Designing a minibinder for a winged helix-turn-helix regulator

The target is a winged helix-turn-helix transcriptional regulator from Nitrososphaerota.

Target sequence: MQSLERGRFIENDDQKNGLLNVLADDYCRQIINQIMEEKKSAVQISQQTGIPPSTVYRKIMIMSNLKLLKTSGIISQEGKKIFLYQSKIKSVNAKFECGFINMEIIPNSFTSNL

Starting binder: EEYDLEDDEDLRLYIAAAIFLEFLKDYDEELYYKMERLYKKYIKDGLFREFYEIMMALFEEIEKEEENQ

Backbone model:
């Protein structure tokens, strides 16, 4: 039996606009790609993308505030608290019609198990 | 161990502040303690959006300074 994967529609205009801005931002797209299948620290993301750490943290803060990221905490081997980030979204369908944006998010299955 | 801190608006601001403070701890420890104290004051007064805007403005200033070096 083939099941249809259903997305979740976004109704809030601020959320829609925020997500559109994130998708338009090349750094945000690179970060999301890095943390789709695997959660990573901001330092790992910076090292793997070449984006400066200050910029990575700012983009992560923006995306986290938009509910796009799952944030987890771990304790490093040195005893330091480290946050790990993973995308809560897998894909986005956006349709402009009748003067409105209809926006559907397909959740990332890797983040739903925690 | 892992923590999931995404459940409501207060937790979202807490997570945003935690992200910001994590960066500051390594960047400028004196600024970290100053901003941690300011966060507590703003949250007590319910000024969540105002503190978020402060965090964003400070990030932008830091990024600008890094470009000038």
């Amino acid at each position: 039996m083939q099941s249809l994967e259903r997305g979740r529609f976004i109704e809030n205009d601020d959320q829609k606009n925020g997500l559109l801005n994130v998708l338009a931002d090349d750094y945000c797209r690179q970060i999301i790609n890095q943390i789709m299948e695997e959660k990573k620290s901001a330092v790992q993301i910076s090292q793997q993308t070449g984006i400066p750490p200050s910029t990575v943290y700012r983009k992560i803060m923006i995306m986290s505030n938009l509910k796009l990221l799952k944030t987890s905490g771990i304790i490093s081997q040195e005893g330091k608290k480290i946050f790990l980030y993973q995308s809560k979204i897998k894909s986005v369908n956006a349709k402009f019609e009748c003067g409105f944006i209809n926006m559907e998010i397909i959740p990332n299955s890797f983040t739903s198990n925690l | 161990e892992e923590y999931d801190l995404e459940d409501d608006e207060d937790l979202r601001l807490y997570i945003a502040a935690a992200i910001f403070l994590e960066f500051l701890k390594d960047y400028d420890e004196e600024l970290y303690y100053k901003m941690e104290r300011l966060y507590k004051k703003y949250i007590k007064d319910g000024l969540f959006r105002e503190f978020y805007e402060i965090m964003m403005a400070l990030f932008e200033e830091i990024e600008k300074e890094e470009e000038n070096q």

All structures and binding outcomes here are computed predictions, not measurements.

1. Problem: Would the A16Y, E63R variant bind better or worse than the starting binder, our first template? Solution: Far worse, by prediction, with no reliable pose. In the template, Ala16 of helix 1 rests on target Met61, while Glu63 of helix 3 hydrogen-bonds to target Thr55 and forms a salt bridge with target Arg58. Tyrosine may crowd Met61 and arginine may repel Arg58; either could be responsible.

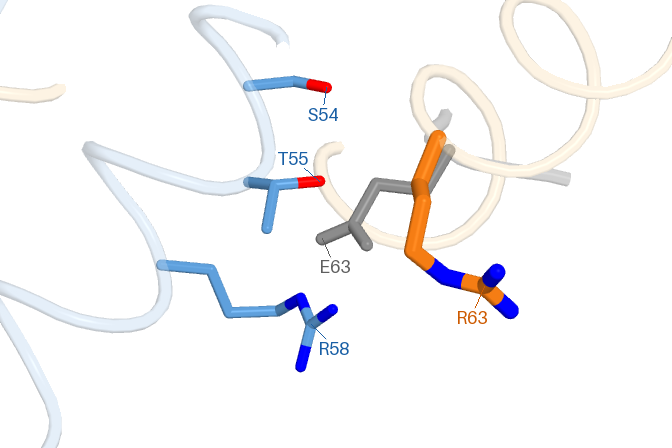
E63R beside target Ser54, Thr55 and Arg58, with the old side chain gray, the new one orange and target residues blue. Only one of the repeated predictions is pictured each time, with dashes for its possible hydrogen bonds; only those that persist from model to model count as bonds in the text.

2. Problem: Could you check whether Y3L with F23M gives the target a stronger partner? Solution: No, a weaker one is predicted. Binder Tyr3, in the opening loop, grazes target Thr71, Ser72 and Gly73, whereas leucine makes no lasting contact. Binder Phe23 lies against target Ser54 and Tyr57, but methionine keeps only Tyr57. The pose shifts, and binder Asp26 replaces Glu22 as Tyr57's hydrogen-bond partner. One or both lost rings may help seat the binder.

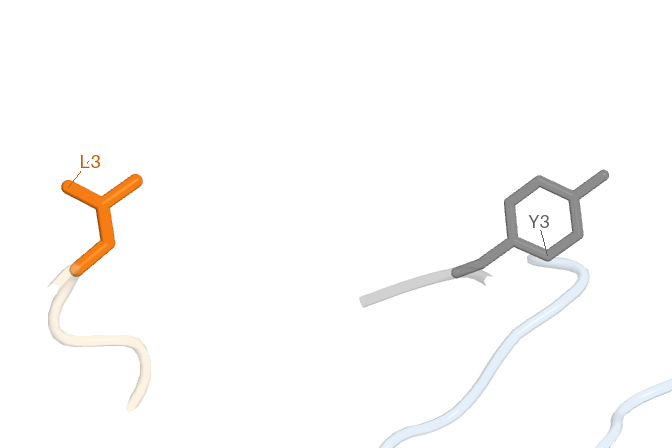
Y3L, with the old binder laid onto the new pose and no target residue close enough to draw.

3. Problem: What do E2D and L38A do to binding? Solution: They strengthen predicted binding, and this variant becomes the template. Shortening the binder's loop residue Glu2 removes its salt bridge with target Lys39, and position 38, in helix 2, has no stable target contact before or after. The contacts do not explain the gain.

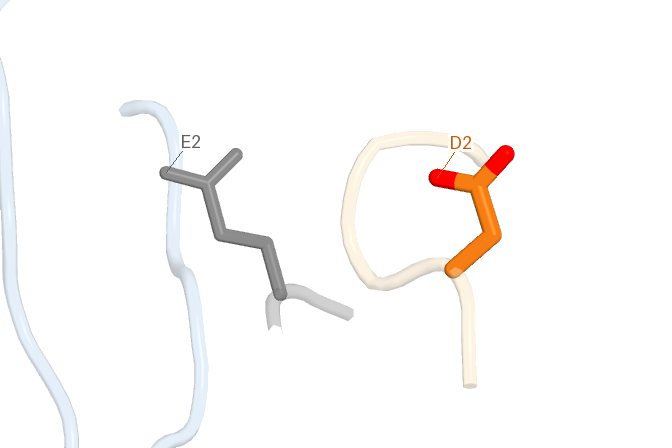
E2D, with the old binder laid onto the new pose and no target residue within drawing range.

4. Problem: Would E22I disrupt binding? Solution: Yes, predicted binding is severely disrupted. Glu22, in the binder's helix 1, packs against target Tyr57 and hydrogen-bonds to it. Isoleucine cannot make that bond and leans on target Phe83 instead, while binder Ile19 moves from target Ile60 toward Tyr57 and Phe83. This single mutation suggests that the site needs a polar partner despite its aromatic surroundings.

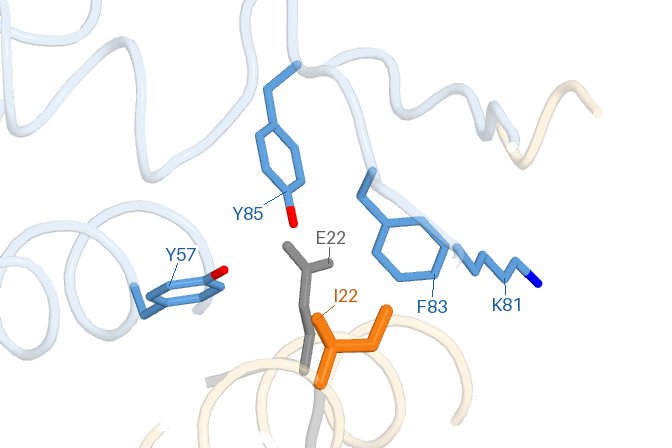
E22I among target Tyr57, Lys81, Phe83 and Tyr85.

5. Problem: Compared with the template, does the F23K version have improved binding? Solution: No, predicted binding declines sharply, and no dependable pose emerges. Binder Phe23 covers target Ser54 and Tyr57. Lysine swaps its flat, nonpolar face for a flexible chain with a charge that is costly to bury. Together with the earlier methionine variant, this points to a preference for the ring.

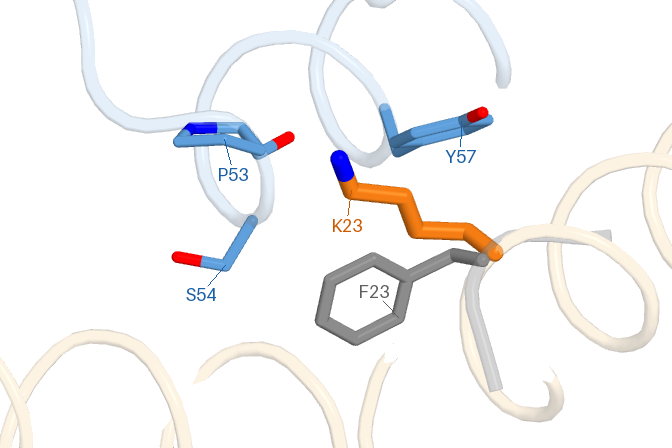
F23K laid onto the earlier design's pose, near target Pro53, Ser54 and Tyr57.

6. Problem: Do Y3F and I19Y improve complementarity at the interface? Solution: No, modelled binding worsens greatly, leaving the pose uncertain. In the current template, Tyr3 lies along target Thr71, Ser72, Gly73 and Phe83 and hydrogen-bonds to target Lys81; phenylalanine lacks its hydroxyl. Binder Ile19, in helix 1, nestles among target Ile60, Met61 and Tyr85, where tyrosine may be too bulky. The two effects cannot be separated.

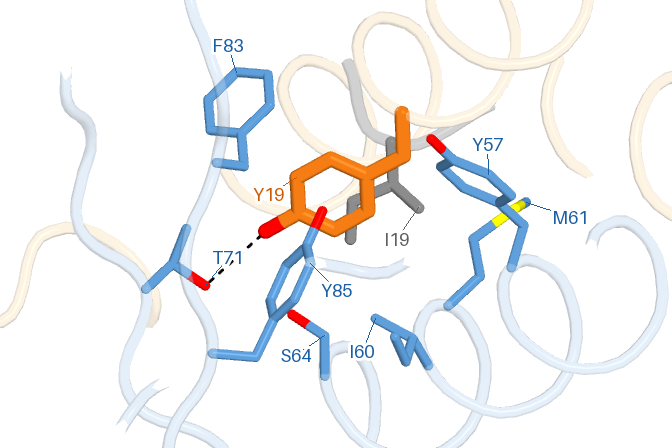
I19Y with target Tyr57, Ile60, Met61, Ser64, Thr71, Phe83 and Tyr85.

7. Problem: Would the R12L, E66L variant bind better or worse than the template? Solution: Much worse, according to the prediction. Binder Arg12, in helix 1, hydrogen-bonds to the backbone of target Asn65 and packs against target Lys67 despite their like charges. Leucine retains only the packing. In helix 3, Glu66 hydrogen-bonds to target Ser54, which leucine merely brushes. Binder Phe59 gains contact with Ser54, but this apparently cannot offset the lost polar links.

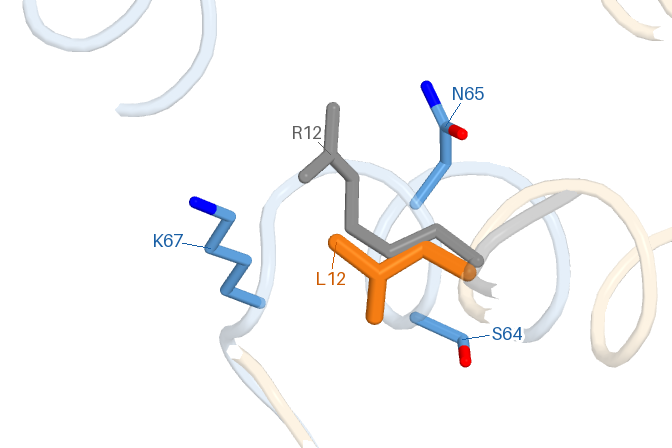
R12L near target Ser64, Asn65 and Lys67.

8. Problem: Could you check whether A16Q with R49L makes a stronger partner? Solution: No, the computed result is a weaker one. Binder Gln16 keeps alanine's contact with target Met61 and adds hydrogen bonds to that residue's backbone and to target Asn65. However, binder Ile19 leaves target Ile60, and binder Glu22 loses its bond to target Tyr57. Position 49, in helix 3, stays off the target. As with tyrosine, extra bulk at binder position 16 may unsettle its neighbors, though neither mutation is tested alone.

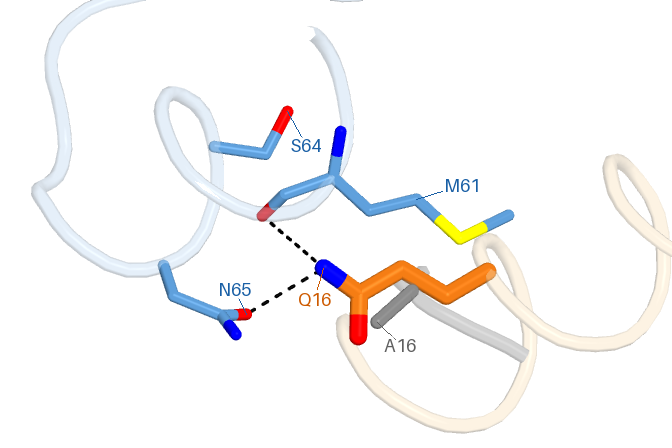
A16Q beside target Met61, Ser64 and Asn65.

9. Problem: What do E30K and L58V do to binding? Solution: They strengthen it in the model, and both pass into the template. Neither binder position, 30 in helix 2 or 58 in helix 3, holds a target contact before or after. Binder Glu22 does gain a hydrogen bond to the backbone of target Phe83, so a subtle change in helix packing may be at work.

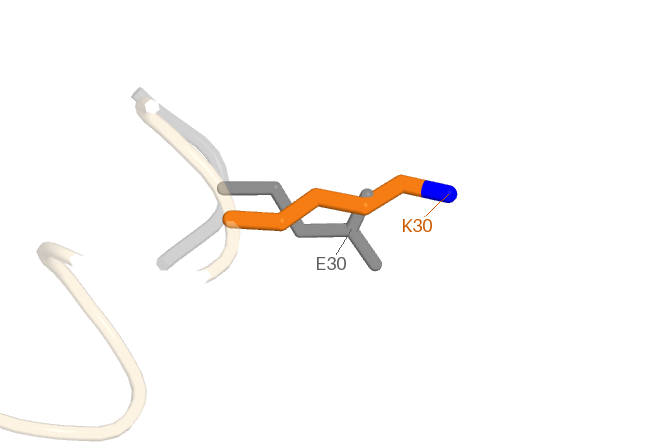
E30K, with no target residue near enough to be shown.

10. Problem: Would D26W disrupt binding? Solution: Yes, binding is predicted to weaken. Asp26, in the binder's helix 1, forms a salt bridge with target Lys80. Tryptophan gives this up and rests on target Pro53. The charge pair seems to be worth more here than the added nonpolar contact.

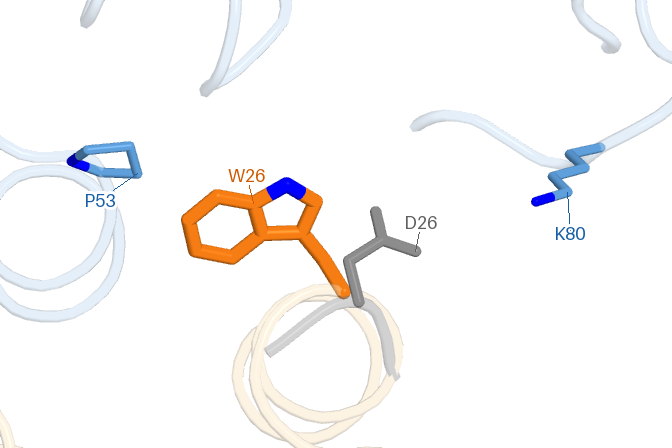
D26W with target Pro53 and Lys80.

11. Problem: Compared with the template, does the E6I, R12I version bind better? Solution: No, computed binding declines. The binder's loop residue Glu6 loses its salt bridge with target Lys88, and isoleucine finds no replacement contact. Binder Ile12 packs against target Asn65 and Lys67, while binder Glu22 loses its bond to the target's Phe83 backbone. Removing the like charge near Lys67 again brings no net benefit, although the second mutation could mask one.

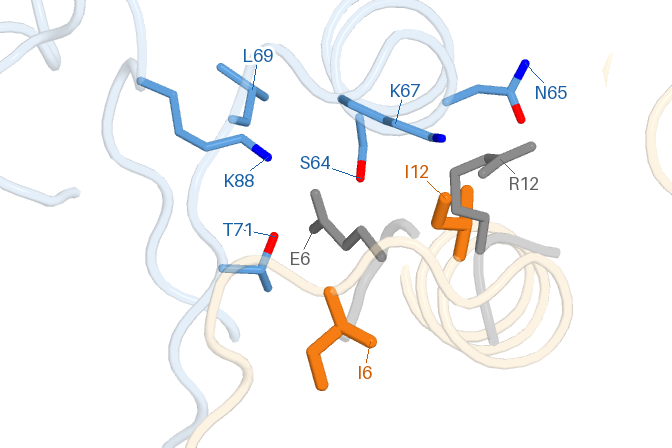
R12I and E6I with target Ser64, Asn65, Lys67, Leu69, Thr71 and Lys88.

12. Problem: Does M56L improve complementarity at the interface? Solution: Yes, predicted binding improves, and the template takes on Leu56. Methionine at this helix 3 position touches target Arg58, Met61 and Ile62, whereas leucine keeps only the two nonpolar partners. A shorter, less flexible side chain may fit this hydrophobic patch more neatly, even while touching less of the target.

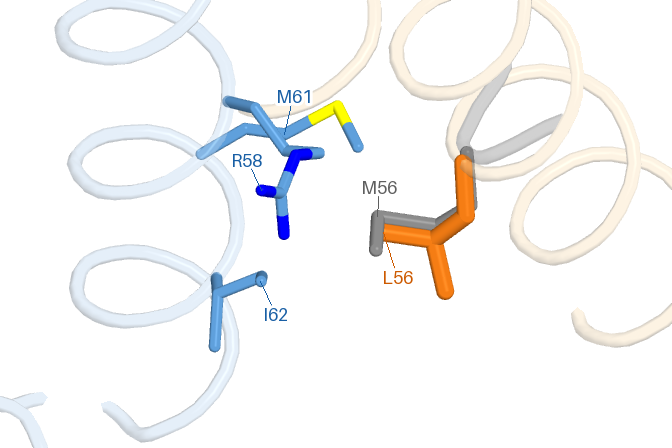
M56L against target Arg58, Met61 and Ile62.

13. Problem: Would the I19F, F59Q variant bind better or worse than the template? Solution: Far worse in the prediction, which yields no trustworthy pose. Binder Ile19 fits against target Ile60, Met61 and Tyr85, and a ring may again overfill that space. Binder Phe59, in helix 3, spans target Tyr57, Arg58 and Met61, where glutamine would offer a smaller, polar surface. Either mutation could undermine the hydrophobic center of the interface.

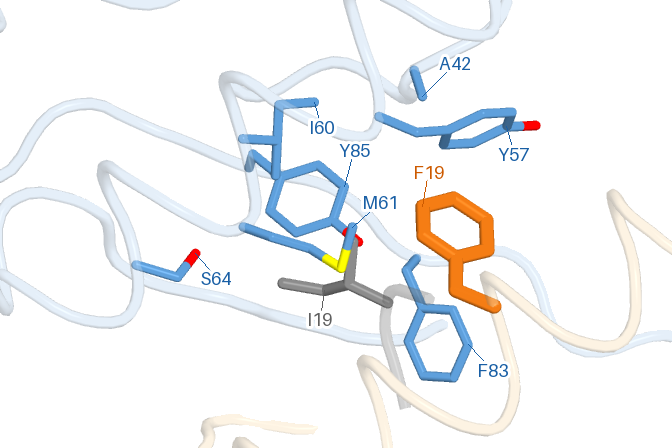
I19F among target Ala42, Tyr57, Ile60, Met61, Ser64, Phe83 and Tyr85.

14. Problem: Could you check whether Y14A with M55A gives the target a stronger partner? Solution: Yes, a stronger one is predicted, and it becomes the template. Binder position 14, in helix 1, has no lasting target contact either way, and Ala55 in helix 3 still touches target Met61 as methionine does. Binder Arg12 gains packing and a backbone hydrogen bond with target Asn65, and binder Phe59 reaches target Ser54. Trimming bulk may let the helices settle closer, though neither mutation can be credited alone.

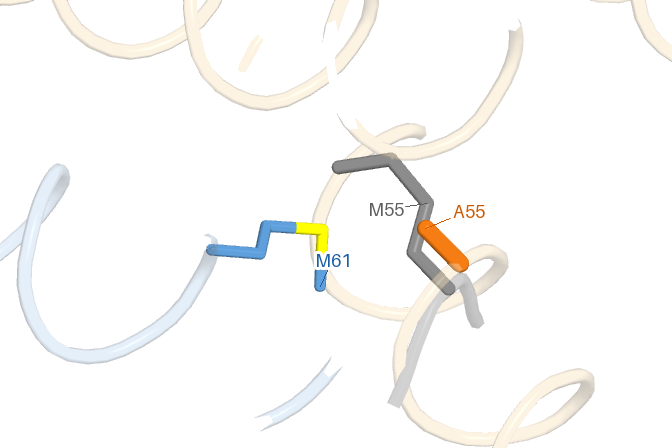
M55A next to target Met61.

15. Problem: What do R12E and L56E do to binding? Solution: They greatly weaken predicted binding. Binder Arg12 engages target Asn65 and Lys67, whereas glutamate bonds instead to the target's Thr71 backbone and forms a salt bridge with its Lys88. Binder Glu56 loses leucine's hold on target Met61 and Ile62, and binder Phe59 and Glu63 stop packing against target Ser54. A new charge pair apparently cannot repay the lost Asn65 bonds and nonpolar packing.

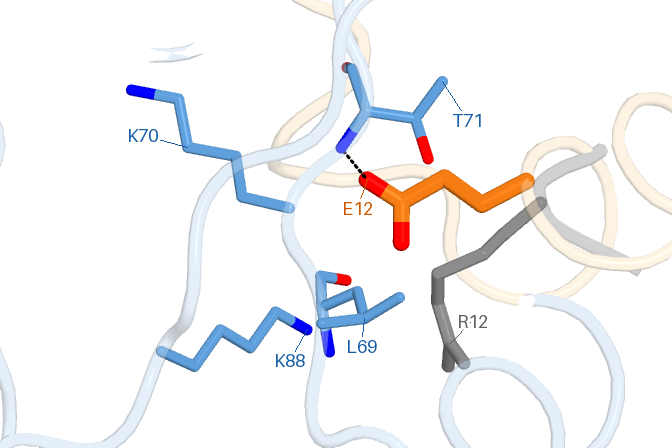
R12E, with the old binder laid onto the new pose, near target Leu69, Lys70, Thr71 and Lys88.

16. Problem: Would I15L disrupt binding? Solution: No, predicted binding looks about the same, and the template keeps Ile15. Both side chains pack from helix 1 against target Thr71, suggesting that either shape fits. Binder Glu1 and Tyr3 gain backbone hydrogen bonds with target Gly73 and Thr71, respectively, and Tyr3 also bonds to target Lys81, without notable benefit.

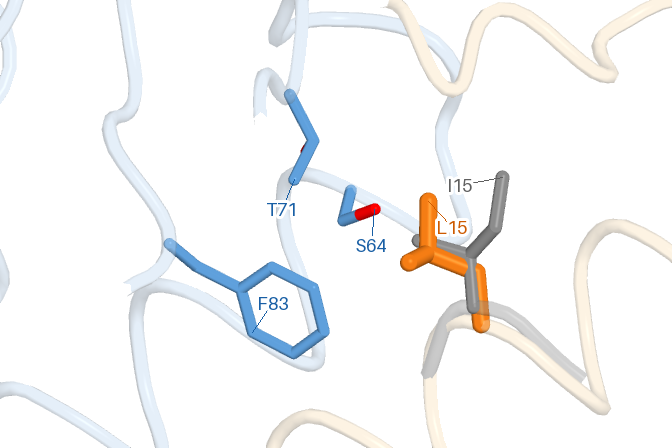
I15L near target Ser64, Thr71 and Phe83.

The best design is variant 14, carrying E2D, Y14A, E30K, L38A, M55A, M56L and L58V. It has a confidently modelled interface and is predicted to bind far better than the starting binder.

Final binder: EDYDLEDDEDLRLAIAAAIFLEFLKDYDEKLYYKMERAYKKYIKDGLFREFYEIALAVFEEIEKEEENQ

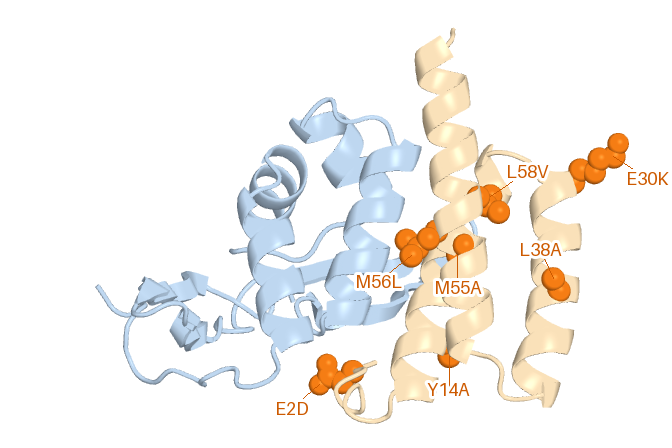
The final complex, with the target pale blue, the binder pale orange and side chains that differ from the start as orange spheres.

What does this target want from a binder? The predictions favor a snug nonpolar center over the target helix bearing Tyr57, Ile60, Met61 and Ile62. On the binder, that means a small Ala16, aliphatic Ile19 and Leu56, and aromatic Phe23 and Phe59, with alanine sufficient at 55. Around this center they favor polar partners: binder Glu22 for target Tyr57 and the Phe83 backbone, Asp26 for target Lys80, Arg12 for target Asn65, Glu63 for target Thr55 and Arg58, and Glu66 for target Ser54. The evidence is most direct for binder positions 22, 23, 26 and 56, each mutated alone; most other preferences rest on paired mutations.

The predictions argue against bulk at binder positions 16 and 19, charge at 23 and 56, a positive residue facing target Arg58, and replacing the polar partners with hydrophobic ones. Added contacts do not guarantee better predicted binding, and smaller side chains in and behind the interface are worth exploring.